Mutational analysis of an antibody Fv directed at an AlpA family phage regulatory protein

A protein surface rich in polar groups is difficult to bind, because each hydroxyl, amide or charge that an antibody buries must give up its water and find a suitable partner in return. The site considered here, on an AlpA family phage regulatory protein from Gammaproteobacteria, poses this problem over an uneven mixture of loop, helix and strand. Serine, threonine and charged side chains lie among exposed backbone groups and a few aliphatic residues, so the antibody Fv must combine directional hydrogen bonds with nonpolar fit. All structures and binding outcomes described here are computed predictions, not measurements.

Target sequence: MKAEFNSPTSEERLQVLRNNGEPHDRLVREKERQHITSVSRSTAWKLEQVGQFPLRKSIGLKSCGWLLSDLLYWISER

Starting Fv: VH: QVQLKQSGPGLVQPGGSLSITCTVSGFSLTKYEVHWVRQSPGKGLEWLGVIFVSGGAHYNTPFTSRLSINKDNSKSQVFFKMNSLQSNDTAIYYCARESRDFPFALDYWGQGTLVTVSA VL: DIQMTQSPVILSVSPGERVSFSCRASQSIYENLHWYQQRTNGSPRLLIKYASILESGIPSRFSGSGSGTDFTLSINSVESEDIADYYCQQVLQLPTTFGAGTKLELK

Residues are numbered sequentially along each chain, not by an antibody numbering scheme. In the starting model, the heavy-chain loops surround target S7, T9, S10, E11 and R13, with CDR-H3 also reaching K57 and L67. The light-chain loops meet target H24, D25, L27 and L67. Each round mutates the best design so far, called the reference, and is judged against it.

1. Heavy-chain V53→L is predicted to be strongly deleterious. In the starting design, this CDR-H2 valine rests against target T9, whereas the leucine variant cannot be placed on the target with confidence. Leucine is similarly hydrophobic, but it is longer and branches farther from the backbone. The contact with T9 may therefore depend on the compact shape of valine. The starting design remains the reference.

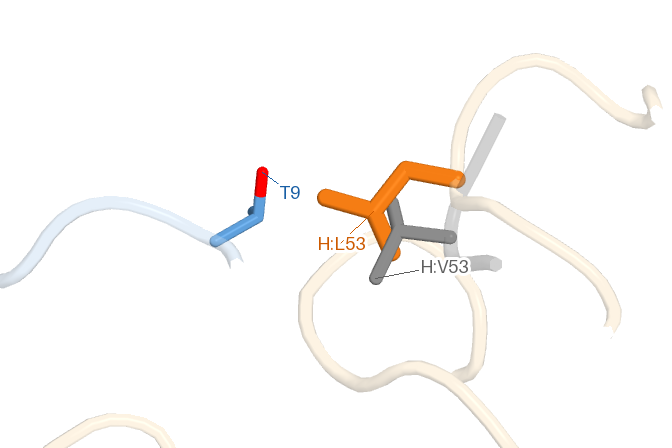
Heavy-chain V53→L beside target T9, with the old side chain in gray, the new one in orange and target residues in blue. Each close-up shows one of several predicted models, with close polar atoms joined by dashes; a bond that most other predictions lack is treated as absent in the text.

2. At the next position, heavy-chain S54→G is predicted to be highly deleterious. The serine donates a hydrogen bond to target E11, and the glycine variant yields no reliable model of the complex. Removing the hydroxyl plausibly leaves the E11 carboxylate short of a partner, while glycine may also loosen CDR-H2. Serine is retained.

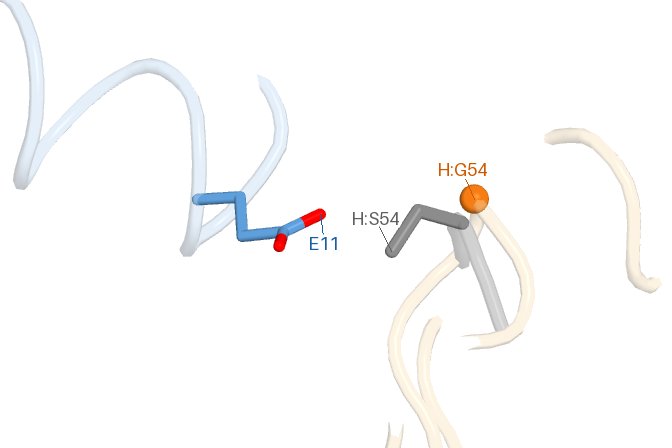
Heavy-chain S54→G and target E11.

3. The light-chain mutation N32→Y, in CDR-L1, is predicted to be severely deleterious. The asparagine forms a hydrogen bond with the backbone of target D25, and with tyrosine no dependable binding arrangement emerges. A short amide suits a close approach to the target's main chain. Tyrosine carries its polar group at the far end of a rigid ring, which probably cannot fit the same space. The reference is unchanged.

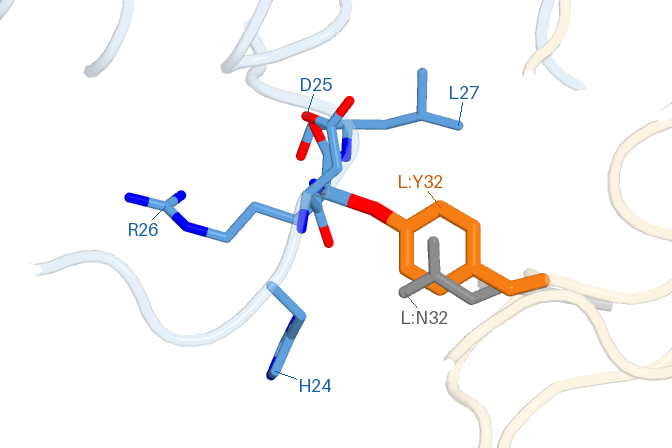
Light-chain N32→Y with target H24, D25, R26 and L27.

4. Heavy-chain S54→Y is predicted to be strongly deleterious. Tyrosine has a hydroxyl, as does the serine that bonds to target E11, yet the position of this variant on the target is uncertain. Taken with round 2, this suggests that the hydroxyl must be offered close to the backbone and that its mere presence is insufficient. The mutation is discarded.

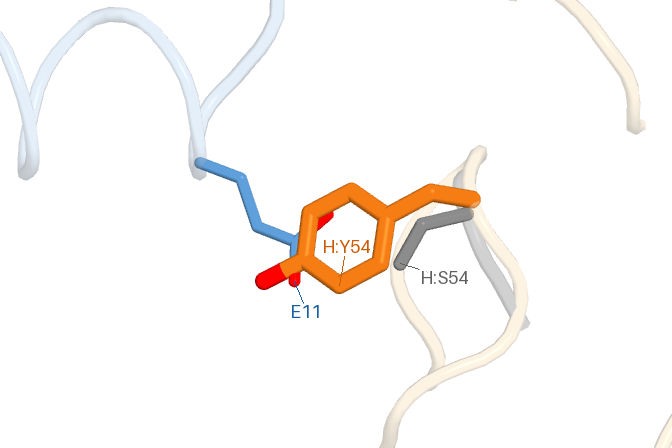
Heavy-chain S54→Y near target E11, with the variant laid onto the pose of the earlier design.

5. In CDR-H3, heavy-chain P103→F is predicted to be deleterious. Proline lies against target R13 and L67, while phenylalanine keeps R13 but exchanges L67 for S10 and L14. Elsewhere, light-chain Y30 gains contact with target H24 and light-chain I53 with target L27, and heavy-chain F52 leaves target S10. The new contacts evidently do not compensate, perhaps because proline both restrains the loop and fits compactly between R13 and L67. Proline stays.

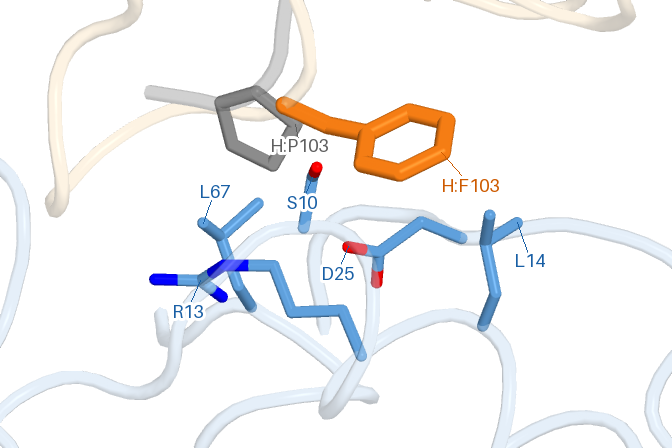
Heavy-chain P103→F among target S10, R13, L14, D25 and L67.

6. Heavy-chain D101→E, also in CDR-H3, is predicted to be beneficial. The aspartate hydrogen-bonds to target S7, whereas the glutamate only grazes target S7, R13, K57 and L67. Heavy-chain F52 also comes into contact with target L14. The longer side chain might place its charge more comfortably near R13 and K57, but no salt bridge is modelled and the contacts do not clearly explain the gain. The E101 variant becomes the reference.

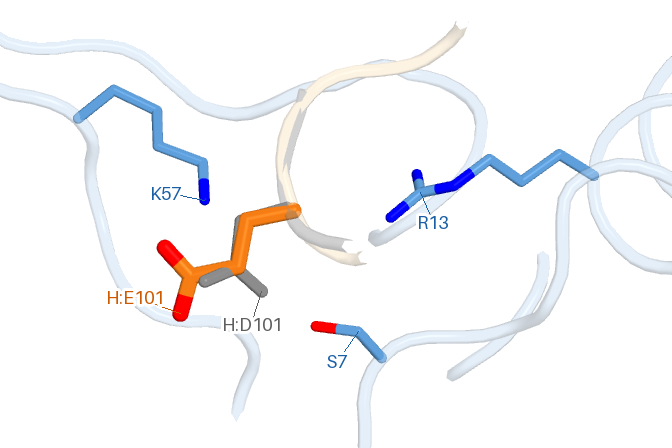
Heavy-chain D101→E with target S7, R13 and K57.

7. The prediction for heavy-chain E101→H is neutral. Histidine replaces the glancing contacts of glutamate with a hydrogen bond to target S7, and heavy-chain F52 loses its contact with target L14. Since a largely uncharged ring does about as well as a carboxylate, negative charge seems unnecessary here, which weakens the electrostatic reading of round 6. Nor does the bond to S7 distinguish the favored residues, as aspartate also makes it. E101 is kept.

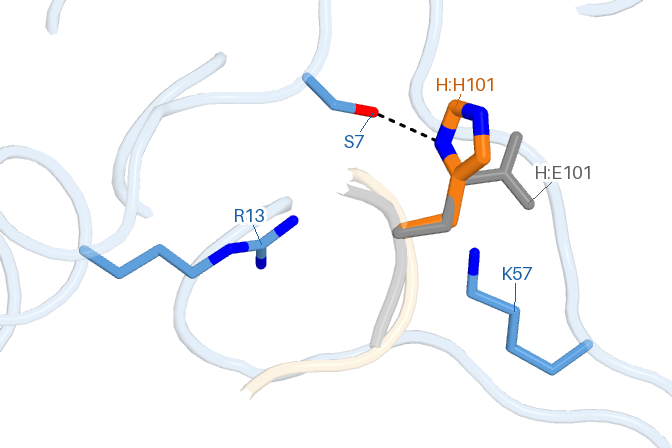
Heavy-chain E101→H with target S7, R13 and K57.

8. Together, heavy-chain P103→D + light-chain Y50→M are predicted to be strongly deleterious. In the reference, the proline contacts target R13 and L67, and the CDR-L2 tyrosine covers target L27 and L67. The double mutant has no well-defined placement. Aspartate would bring a charge next to a leucine and release the loop, while methionine would replace a broad ring with a flexible chain. Either could disturb this hydrophobic patch, and their effects cannot be separated. Neither is carried forward.

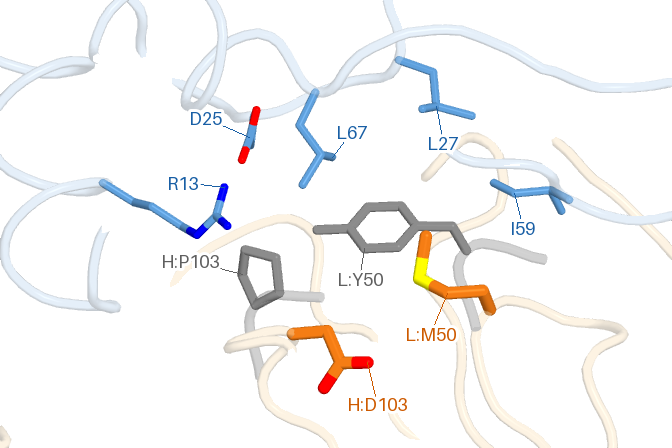
Heavy-chain P103→D + light-chain Y50→M with target R13, D25, L27, I59 and L67.

9. Light-chain I53→Y, in CDR-L2, is predicted to be neutral. Isoleucine only skims the target strand at K57, S58 and I59. Tyrosine settles against K57 and S58 and hydrogen-bonds to the K57 backbone, while heavy-chain F104 gains contact with target S10 and light-chain E31 with target L27. The position thus has room for a ring, but the added interactions may only repay the cost of ordering and desolvating it. The reference keeps isoleucine.

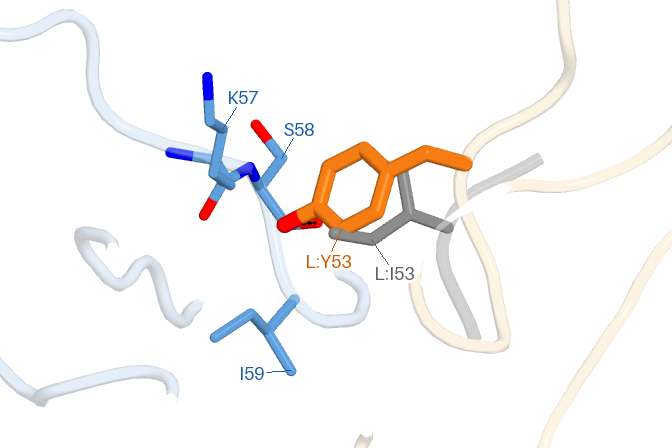
Light-chain I53→Y along target K57, S58 and I59.

10. A strongly deleterious effect is predicted for heavy-chain S54→N. The serine's hydrogen bond to target E11 could in principle be supplied by an amide, but the asparagine variant gives no trustworthy complex. Its donor lies farther out and belongs to a bulkier, planar group, which again points to a strict geometric requirement. The reference stands.

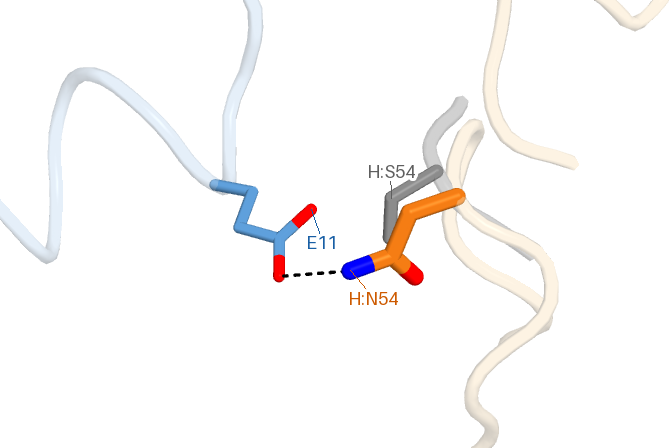
Heavy-chain S54→N and target E11.

11. Heavy-chain R100→Y is predicted to be highly deleterious. This CDR-H3 arginine lies along target S7 and hydrogen-bonds to its backbone, while its own backbone bonds to target R13. With tyrosine, the Fv finds no convincing orientation. A flexible chain ending in a guanidinium group is well suited to reaching a backbone carbonyl, and a rigid phenol probably cannot follow the same path. Arginine is retained.

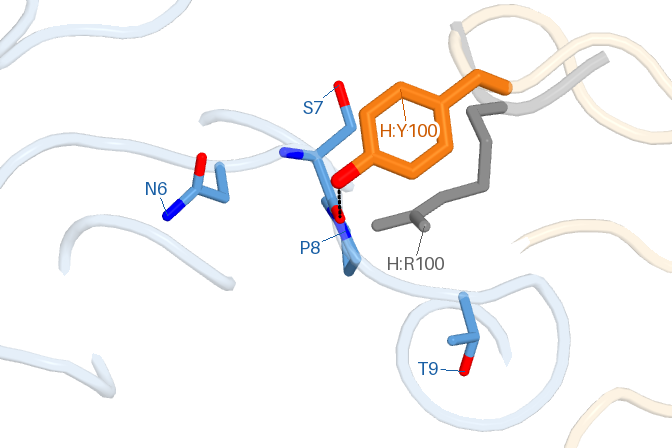
Heavy-chain R100→Y beside target N6, S7, P8 and T9.

12. For heavy-chain R100→P, the predicted effect is also strongly deleterious. The arginine's interactions with target S7 and R13 give way to a model too uncertain to interpret. Proline has no donor to offer the S7 backbone, and its ring may distort the main chain that meets R13. Both replacements at this position lack the long, flexible donor, the simplest shared explanation. The mutation is not adopted.

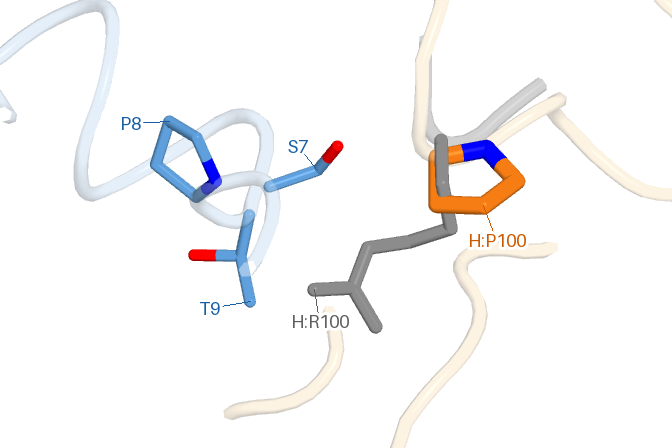
Heavy-chain R100→P beside target S7, P8 and T9.

13. Light-chain I53→V is predicted to be deleterious. Isoleucine brushes target K57, S58 and I59, and the shorter valine reaches only K57 and S58. Heavy-chain contacts also lapse, those of E33 with target S10, F52 with L14 and P103 with L67. Given that tyrosine is tolerated, a minimum bulk here may help to seat the Fv as a whole, even though the direct contact is light. Isoleucine remains.

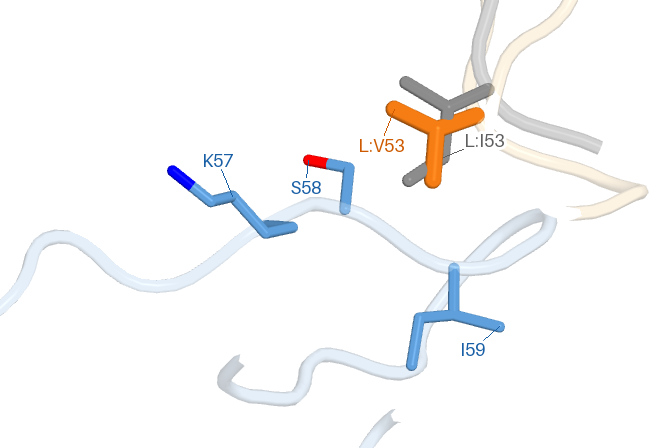
Light-chain I53→V along target K57, S58 and I59.

14. Heavy-chain S54→D is predicted to be severely deleterious. It replaces the donor to target E11 with a carboxylate that would be expected to repel it, and the complex is no longer modelled with confidence. Repulsion cannot be the whole account of this position, however, since glycine, tyrosine and asparagine fare similarly. What all of them lack is a small hydroxyl-bearing side chain. The reference keeps S54.

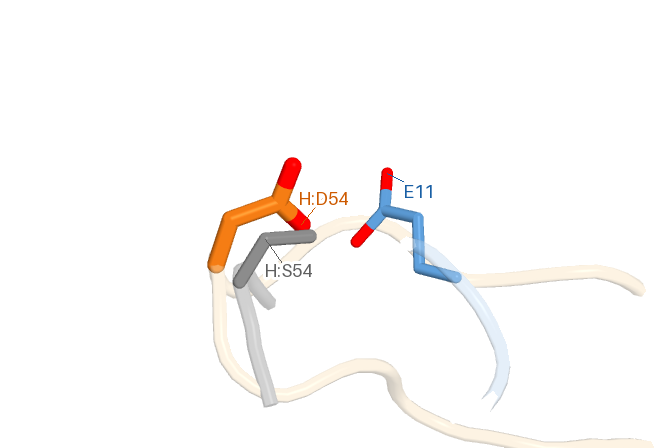
Heavy-chain S54→D and target E11.

15. The CDR-H3 mutation heavy-chain F102→Y is predicted to be beneficial. Both rings lie against target K57, and the only other change is that heavy-chain F52 loses contact with target L14. Tyrosine preserves an aromatic face for the lysine, and its hydroxyl may suit the polar surroundings better. No new hydrogen bond appears, so the contacts leave the gain unexplained. This variant, carrying E101 and Y102, becomes the reference.

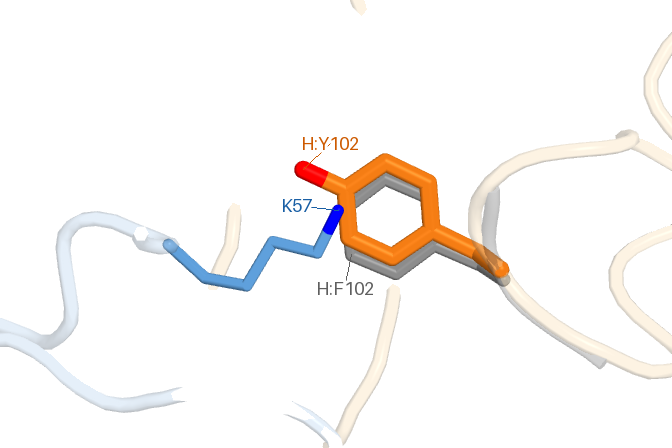
Heavy-chain F102→Y and target K57.

16. The pair heavy-chain A57→T + light-chain Y30→L is predicted to be beneficial. Neither residue at heavy-chain position 57, in CDR-H2, touches the target consistently. In CDR-L1, the tyrosine also lacks a stable contact, but leucine leans against target R26, plausibly on its aliphatic portion. Light-chain E31 gains contact with target L27, and the backbone of light-chain L92 recovers the hydrogen bond to target H24 seen in the starting model. The visible changes are on the light-chain side, but neither mutation is tested alone, so the credit belongs to the pair. Both enter the reference.

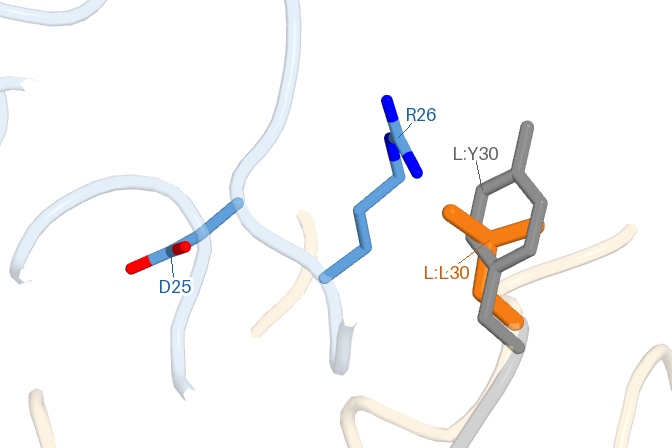
Light-chain Y30→L with target D25 and R26.

17. In CDR-L3, light-chain L92→I is predicted to be neutral. Either isomer rests against target H24 and hydrogen-bonds to it through the backbone, an interaction that need not depend on side-chain branching. Heavy-chain F52 gains contact with target S10, and light-chain E31 forms a salt bridge with target R29, without net advantage. An exposed ion pair often gains little over hydration by water, which may apply here. Leucine is kept.

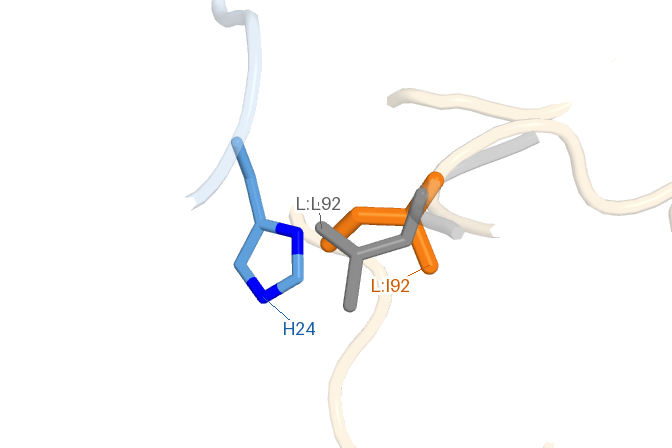
Light-chain L92→I and target H24.

The best design overall is the reference established in round 16, which carries heavy-chain A57→T + D101→E + F102→Y and light-chain Y30→L. Its interface is modelled with confidence, and it is predicted to bind far better than the starting Fv.

Final Fv: VH: QVQLKQSGPGLVQPGGSLSITCTVSGFSLTKYEVHWVRQSPGKGLEWLGVIFVSGGTHYNTPFTSRLSINKDNSKSQVFFKMNSLQSNDTAIYYCARESREYPFALDYWGQGTLVTVSA VL: DIQMTQSPVILSVSPGERVSFSCRASQSILENLHWYQQRTNGSPRLLIKYASILESGIPSRFSGSGSGTDFTLSINSVESEDIADYYCQQVLQLPTTFGAGTKLELK

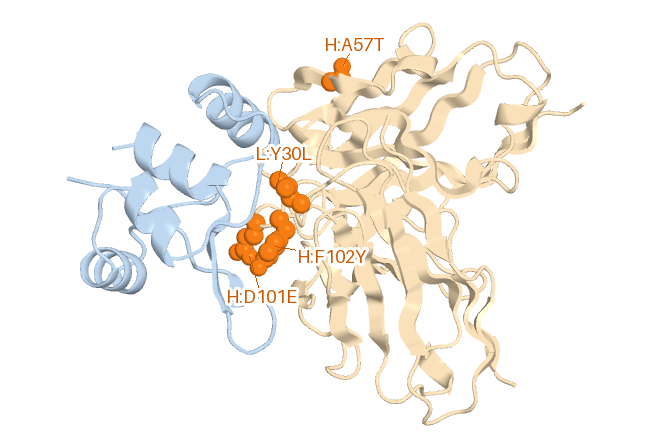
The whole final complex, with the target in pale blue, the Fv in pale orange and the side chains that differ from the start as orange spheres.

The predictions favor a binder that preserves short, precisely placed interactions along the target segment from S7 to R13. Heavy-chain position 54 calls for serine facing E11, position 53 for a compact valine against T9, and position 100 for arginine reaching the S7 backbone. Heavy-chain E33 and E98 hydrogen-bond to S10 in the final model, although neither is varied and E33 lies close to the like charge of target E11. The other main contacts are the small amide of light-chain N32 at the D25 backbone, and heavy-chain P103 with light-chain Y50 over target L67, where the tyrosine is never changed alone.

Around these anchors, the models prefer tyrosine to phenylalanine at heavy-chain 102 against K57, and glutamate or histidine to aspartate at heavy-chain 101. They favor light-chain L30 beside R26, at least in combination with heavy-chain T57. They accept leucine or isoleucine at light-chain 92 against H24, and isoleucine or tyrosine at light-chain 53 along the K57 strand. The predictions argue against shortening that last side chain, replacing heavy-chain S54, or putting bulkier residues in place of the close-fitting anchors, and they give no reason to value an added contact for its own sake.